Client: My target is a helix-turn-helix domain protein from Parafrankia: MTQLRKARRLTLVQLSERLTEIGRPILPTGLSKIEHGERGLSVDDLVALAAALDVSPEQLIDPAPITLTVETVIQ

My starting design is an antibody Fv: VH: QVQLVQSGAEVKKPGSSVKVSCKVSGGGFLYYLINWVRQAPGQGLEWMGRIFPAFDHTNYAQKFQGRVTITADESTSTAYMELSSLRSEDTAVYYCARSDTANRFLIWGQGTMVTVSS VL: DIQMTQSPSSLSASVGDRVTITCQASQDVSNYLNWYQHKPGKAPNLLISDASSLQTGVPSRFSGSGSGTHFTFTISSLQPEDIATYYCQHAKKGSPPTFGQGTKLEIK

Predicted structure:
């Protein structure tokens, strides 16, 4: 989650706003807890986060590398 | 290759309703926003509303609140827009468009002409 | 809702001319602004996202700039195939993604 969020140049507030747009709001503090492993994810949370980060749910669970997106952000 | 295919043109009388379909083929229905945008003759593009099918979550433009209903059918990967209490000023081409959560409308349907005349 | 106002509403220019279209938002939209090209008989086509990011396959003569409430769309050297109506659209979260009124571009 953190790698994908930062590759999209999203703050926790901006990610929270995207989640609200699709009907699954999570506060920035809740997102911080998720990133630090202090809060578990429901299936609906996973679907919402994947949609808000523009990836499949499988990519969010699997720590596969973010190659092209990271290169784009660095430039 | 993702395509949005809309139902055919409609001619309606004032006071009636119209329901336009938008079938998504080639991938990606549940986890994308399906938006509806119209263009009246000689006018610009006007956003009407959208649905996120996975959560059945809708947002409507204030102008259309109470007259528009947007629904989704997962089994057919089809979104619907129904506009009620039709008036002559509702004569327009109606588009569906798939967007991401950053509101970029990358993939559009071909448009559906709806004519409201007495 | 955030109103988007485009200027001019129409314009005519010659092939090779530099064309500039502006878009003003009634509220701060940061850099969340998109530009679309709409040709007769076709669906709208996204050209620029996030004020300045060119979509894949879009010719480099198209560009965008701005942030906040004032945005500019430029065609550096107008081509015959650029006859279209151009729209700005804000993408700010928490508000409906509204469009400008459009700018109809014609070639002399």
């Amino acid at each position: 989650m953190t790698q994908l969020r930062k590759a999209r140049r999203l703050t926790l507030v901006q990610l929270s706003e995207r989640l609200t747009e699709i009907g699954r709001p999570i506060l920035p503090t809740g997102l911080s807890k998720i990133e630090h492993g202090e809060r578990g994810l429901s299936v609906d949370d996973l679907v919402a986060l994947a949609a808000a980060l523009d990836v499949s749910p499988e990519q969010l669970i699997d720590p596969a590398p973010i190659t092209l997106t990271v290169e784009t952000v660095i430039q | 290759q993702v395509q949005l295919v809309q139902s055919g043109a409609e001619v309606k009388k004032p006071g009636s309703s119209v329901k336009v379909s938008c079938k998504v083929s080639g991938g990606g229905f549940l986890y994308y926003l399906i938006n509806w945008v119209r263009q009246a003759p000689g006018q610009g593009l006007e956003w009407m509303g959208r649905i996120f099918p996975a959560f059945d979550h809708t947002n409507y433009a204030q102008k259309f609140q109470g007259r528009v209903t947007i629904t989704a059918d997962e089994s057919t990967s089809t979104a619907y827009m129904e506009l009620s209490s039709l008036r002559s000023e509702d004569t327009a081409v109606y588009y569906c468009a798939r967007s991401d959560t950053a509101n970029r409308f990358l993939i559009w349907g071909q448009g559906t002409m709806v004519t409201v005349s007495s | 809702d955030i109103q988007m106002t485009q200027s001019p509403s129409s314009l005519s220019a010659s092939v090779g001319d530099r064309v500039t279209i502006t878009c003003q938002a009634s509220q701060d939209v940061s850099n969340y602004l998109n530009w679309y090209q709409h040709k007769p008989g076709k669906a709208p086509n996204l050209l620029i996202s996030d004020a300045s990011s060119l979509q894949t396959g879009v010719p480099s003569r198209f560009s965008g700039s701005g942030s906040g409430t004032h945005f500019t769309f430029t065609i550096s050297s107008l081509q015959p195939e650029d006859i279209a109506t151009y729209y700005c659209q804000h993408a700010k979260k928490g508000s409906p993604p509204t469009f400008g009124q459009g700018t109809k571009l014609e070639i002399k």

How does it sit?

Consultant: All structures and binding outcomes here are computed, not measured. Numbering runs sequentially along each chain, and I call binder residues heavy or light.

Heavy Leu33, Phe52, Phe55 and His57 surround target Ile22, while heavy Tyr31 rests against target Val47. Target Glu21 forms a salt bridge with heavy Arg50 and a hydrogen bond with the backbone of light Gly94.

Client: True or false: light K93S binds less tightly than the starting design.

Consultant: False; it is predicted to bind more tightly, and becomes the working design. In CDR-L3, lysine lies against target Glu17 and Glu21, whereas serine hydrogen-bonds to Glu17. Heavy Thr101 also gains a bond to the backbone of target Ala51. A short hydroxyl seems to suit this spot better than a flexible charge.

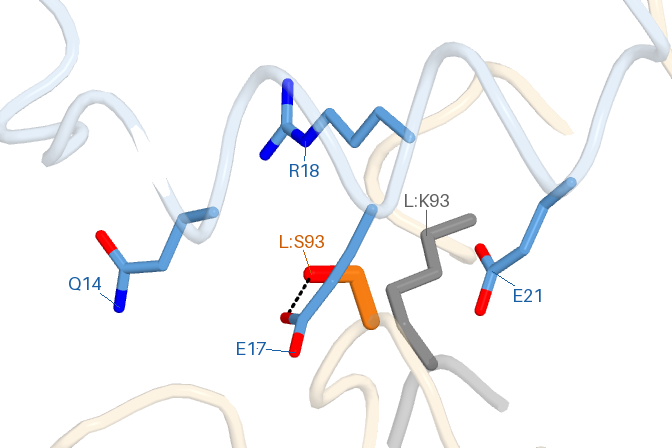
Light K93S, with the old side chain gray, the new one orange, and target Gln14, Glu17, Arg18 and Glu21 blue. Only one of the repeated predictions is pictured each time, with dashes for its possible hydrogen bonds; a bond that most other predictions lack is treated as absent in the text.

Client: Is heavy L33S with heavy F52G worth synthesizing for tighter binding?

Consultant: No, predicted binding is far worse. Both original side chains contact target Ile22, and the phenylalanine also meets target Ala51. The variant has no reliable placement, plausibly because serine and glycine strip away that hydrophobic cover.

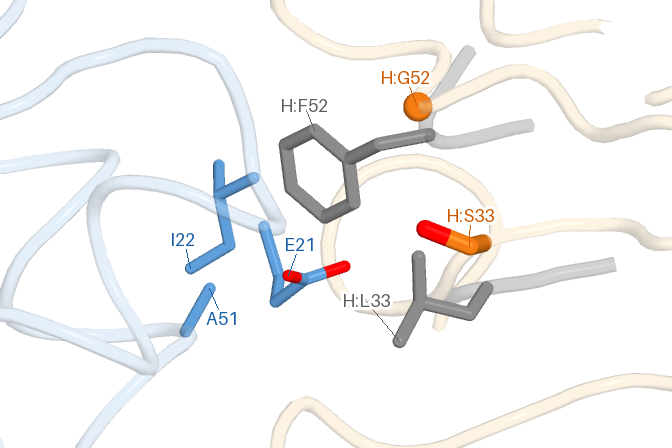
Heavy L33S and F52G beside target Glu21, Ile22 and Ala51.

Client: True or false: heavy R50Y with light S95N would boost affinity.

Consultant: False; computed affinity falls sharply, and no convincing binding arrangement emerges. Tyrosine cannot reproduce the arginine's salt bridge to target Glu21, which light Ser95 only grazes. The lost charge may matter, but the substitutions aren't separated.

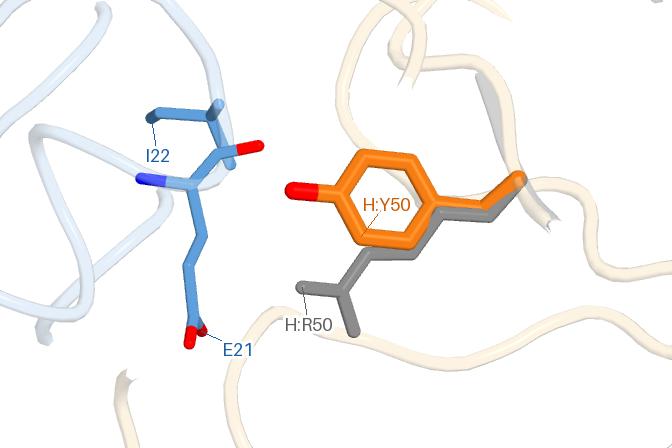
Heavy R50Y, laid onto the earlier design's pose, with target Glu21 and Ile22.

Client: Does heavy A102I with light S93F and G94S compromise binding?

Consultant: Yes, the prediction is worse. Isoleucine and phenylalanine both settle against target Arg18, but light 93 loses its hydrogen bond to target Glu17, and light 94 its backbone bond to target Glu21. Extra bulk apparently fails to repay those polar contacts.

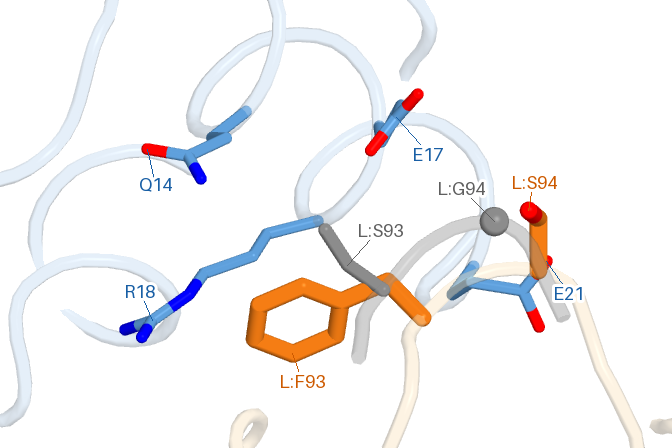
Light S93F and G94S near target Gln14, Glu17, Arg18 and Glu21.

Client: Is the version with heavy T101V and light Y32F a better binder?

Consultant: Yes, it is predicted to be, and both substitutions carry forward. In CDR-H3, threonine hydrogen-bonds to the backbone of target Ala51 and Ala52. Valine, similarly sized but nonpolar, nestles against both plus target Arg18 and Ile22, which probably suits this largely hydrophobic patch.

Light 32 gives up its hydrogen bond to target Gln14 for glancing contacts, and heavy His57 gains one to the backbone of target Thr20. Neither substitution can take sole credit.

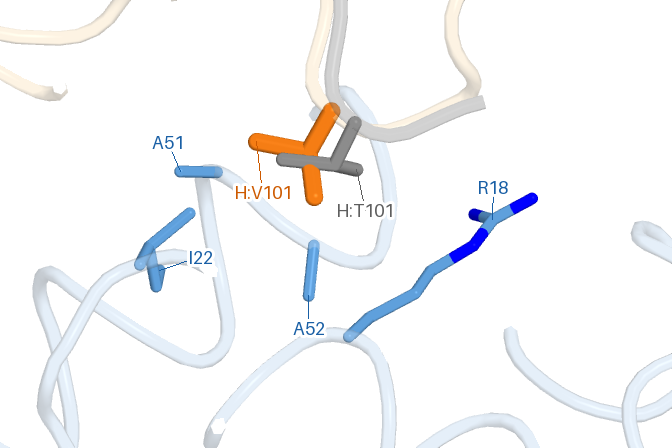
Heavy T101V among target Arg18, Ile22, Ala51 and Ala52.

Client: True or false: heavy L30R with heavy N103H binds less tightly than the working design.

Consultant: True, as modelled. Heavy 30 makes no lasting contact either way. The histidine adds a hydrogen bond to target Glu21 that asparagine lacks, and heavy Arg50 gains packing there, so the contacts don't explain the decline.

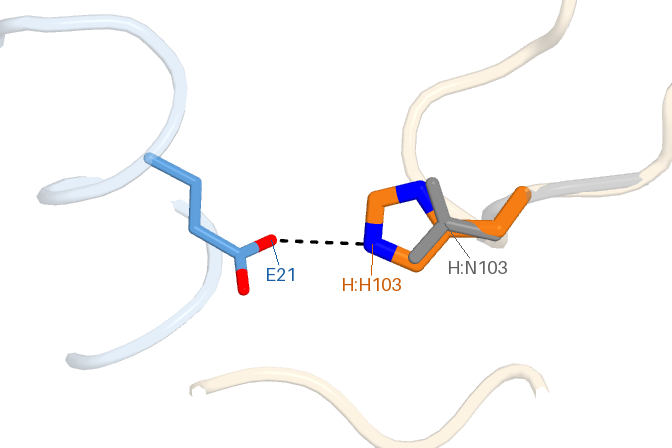
Heavy N103H beside target Glu21.

Client: Is the combination of heavy Y31L, R50H and N103H worth synthesizing?

Consultant: Probably not; predicted binding is about unchanged, so the working design stays. Leucine only skims target Val47, where tyrosine sits snugly. At target Glu21, heavy His50 offers packing instead of a salt bridge, and heavy His103 and Asn59 gain hydrogen bonds while light Gly94 loses its own. Gains and losses may cancel.

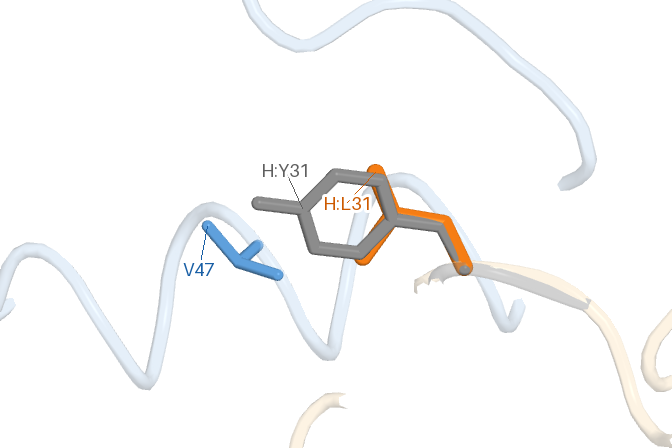
Heavy Y31L beside target Val47.

Client: True or false: just heavy Y31L and N103H would boost affinity.

Consultant: False; computed affinity goes down. Heavy His103 again bonds to target Glu21, but contact with target Val47 loosens and heavy His57 loses its bond to target Thr20. Only heavy R50H separates this trial from the previous one, so histidine appears preferable to arginine in this company.

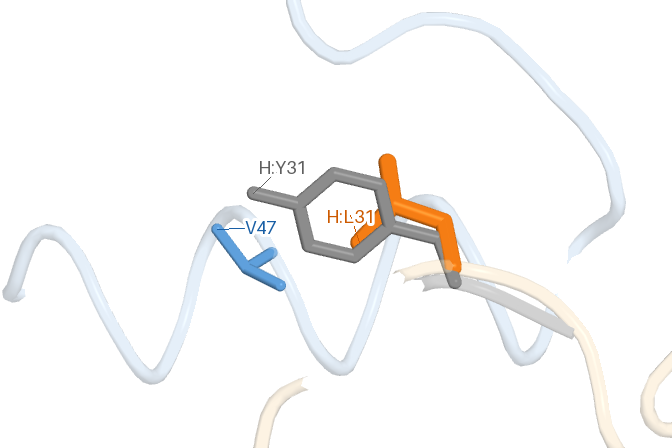
Heavy Y31L with target Val47.

Client: Does heavy A102D with light F32D and G94W compromise binding?

Consultant: Yes, severely in the prediction, which finds no dependable pose. The aspartates put charges where alanine and phenylalanine brush the target, and tryptophan may crowd the spot where glycine's backbone bonds to target Glu21. Any of them could be responsible.

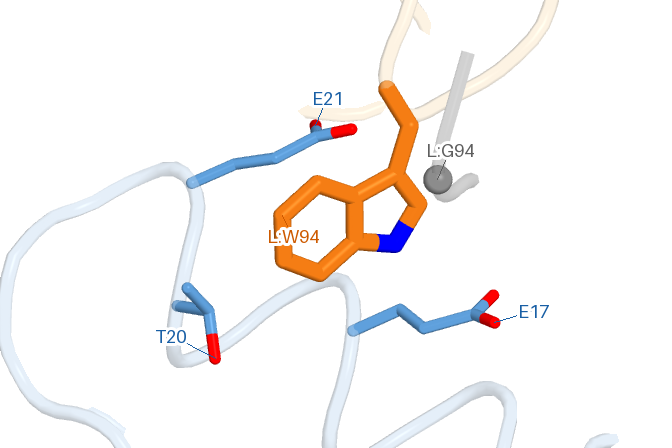
Light G94W near target Glu17, Thr20 and Glu21.

Client: Does heavy L30R with heavy Y32F make a better binder?

Consultant: No, it is predicted to be a far poorer one. Neither CDR-H1 position holds the target beforehand, and afterward the phenylalanine merely grazes target Gln75. The contacts leave this large drop unexplained.

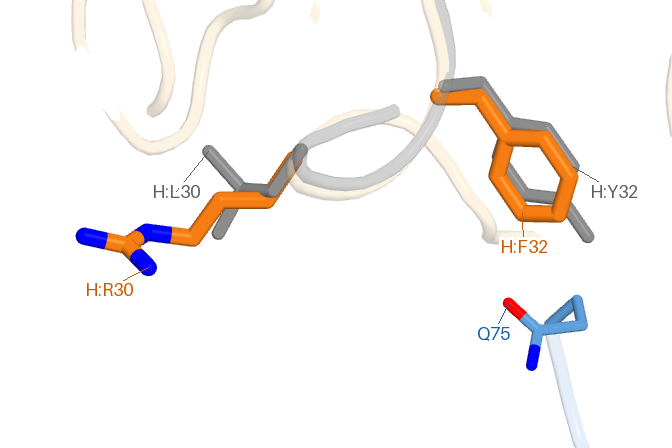
Heavy L30R and Y32F with target Gln75.

Client: True or false: heavy D100T with light F32Y binds less tightly.

Consultant: True, modelled binding is much weaker. Threonine replaces a like-charge encounter with target Asp54 by a hydrogen bond, which looks helpful, and other heavy contacts appear. However, the restored light tyrosine finds no stable contact, light Ser93 loses its bond to target Glu17, and heavy His57 switches from the backbone of target Thr20 to that of Glu21. A local gain may be unsettling the wider interface.

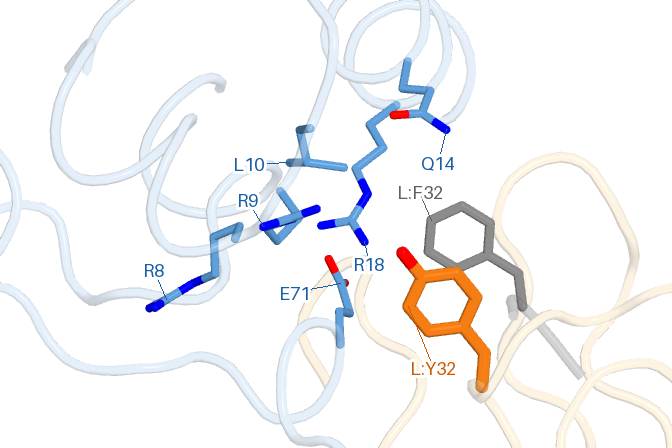
Light F32Y with target Arg8, Arg9, Leu10, Gln14, Arg18 and Glu71.

Client: Are heavy R50H and N103H with light S95G worth synthesizing?

Consultant: Likely so; predicted binding improves, and this becomes the working design. Target Glu21 loses its salt bridge and its bond to light Gly94. Instead, heavy His50 lies against it, heavy His103 hydrogen-bonds to it, and heavy Asn59 bonds to its backbone. Light Phe32 also settles onto target Leu10.

Light 95 still only skims target Glu21. The edge over the earlier trial with both histidines could come from glycine's flexibility, from keeping heavy Tyr31, or both.

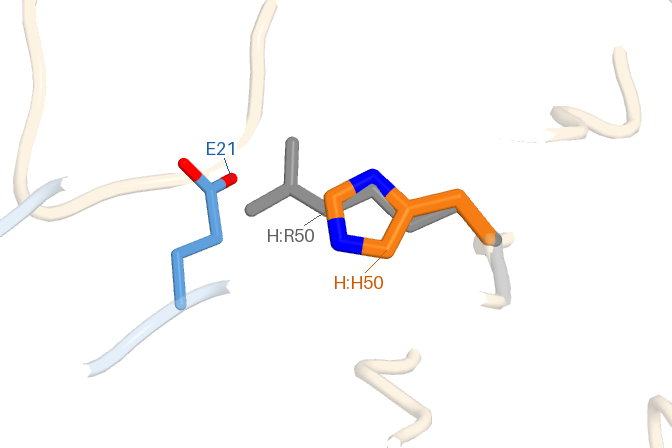
Heavy R50H beside target Glu21.

Client: True or false: light F32I would boost affinity.

Consultant: False; expected affinity drops. This CDR-L1 phenylalanine rests on target Leu10, while isoleucine keeps no consistent contact. The ring's reach and shape probably matter beyond hydrophobicity.

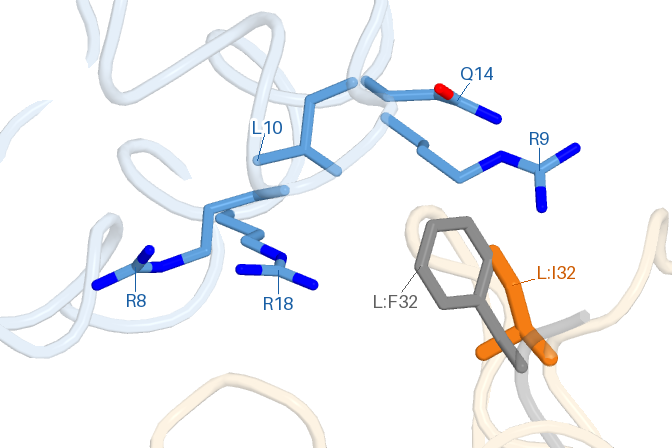
Light F32I near target Arg8, Arg9, Leu10, Gln14 and Arg18.

Client: Does heavy F55L with light G94L compromise binding?

Consultant: Yes, computed binding worsens. The CDR-H2 ring spans target Ile22, Arg24, Asp44, Val47 and Ala48, and leucine only brushes part of that surface. Light Leu94 gains packing and a backbone bond to target Glu21, apparently too little to compensate.

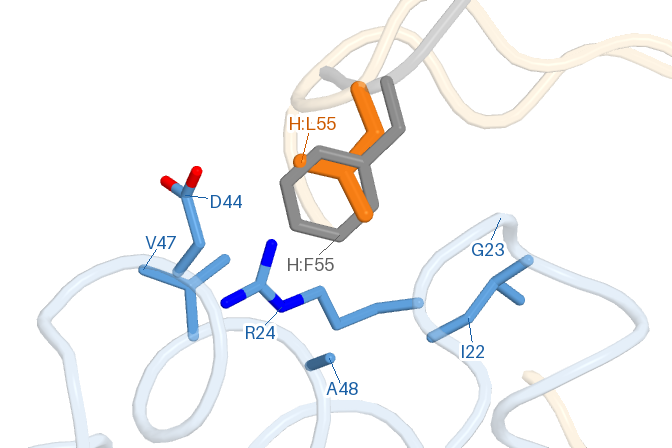
Heavy F55L among target Ile22, Gly23, Arg24, Asp44, Val47 and Ala48.

Client: Is the heavy R104K version a better binder?

Consultant: No, they're predicted to be on par, so arginine stays. Lysine loses the salt bridge to target Asp54 and gains no steady replacement, suggesting that this bridge contributes little.

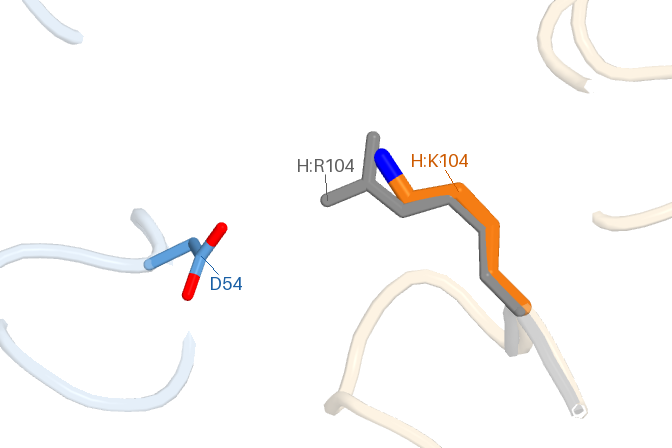
Heavy R104K beside target Asp54.

Client: Which design is best overall?

Consultant: The one carrying heavy R50H, T101V and N103H with light Y32F, K93S and S95G: VH: QVQLVQSGAEVKKPGSSVKVSCKVSGGGFLYYLINWVRQAPGQGLEWMGHIFPAFDHTNYAQKFQGRVTITADESTSTAYMELSSLRSEDTAVYYCARSDVAHRFLIWGQGTMVTVSS VL: DIQMTQSPSSLSASVGDRVTITCQASQDVSNFLNWYQHKPGKAPNLLISDASSLQTGVPSRFSGSGSGTHFTFTISSLQPEDIATYYCQHAKSGGPPTFGQGTKLEIK

It is predicted to bind far better than the start, with moderate confidence in its interface.

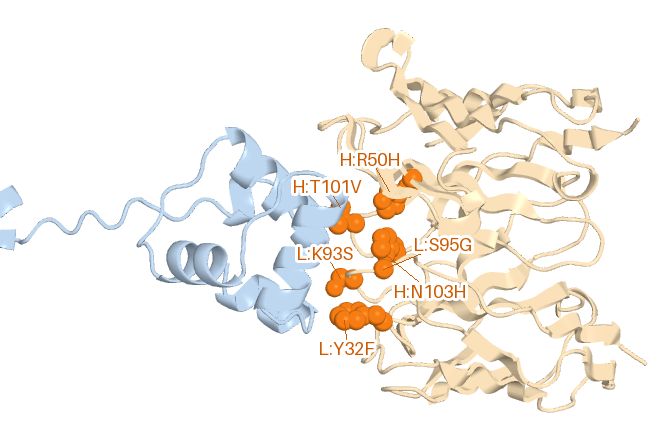
The final complex, with the target pale blue, the binder pale orange and the substituted side chains as orange spheres.

Client: What does this target want from a binder?

Consultant: The predictions favor hydrophobic cover over target Ile22, Val47 and Ala51, from aromatics at heavy 31, 52 and 55 and valine at heavy 101. They favor polar partners for the target's glutamates: heavy His50, Asn59 and His103 around Glu21, and light Ser93 at Glu17. Light 32 does best as phenylalanine against target Leu10.

They disfavor shrinking those aromatics, and combinations that enlarge light Gly94 or put arginine at heavy 30. Most of these preferences rest on grouped substitutions; light Ser93 and Phe32 have the most direct support.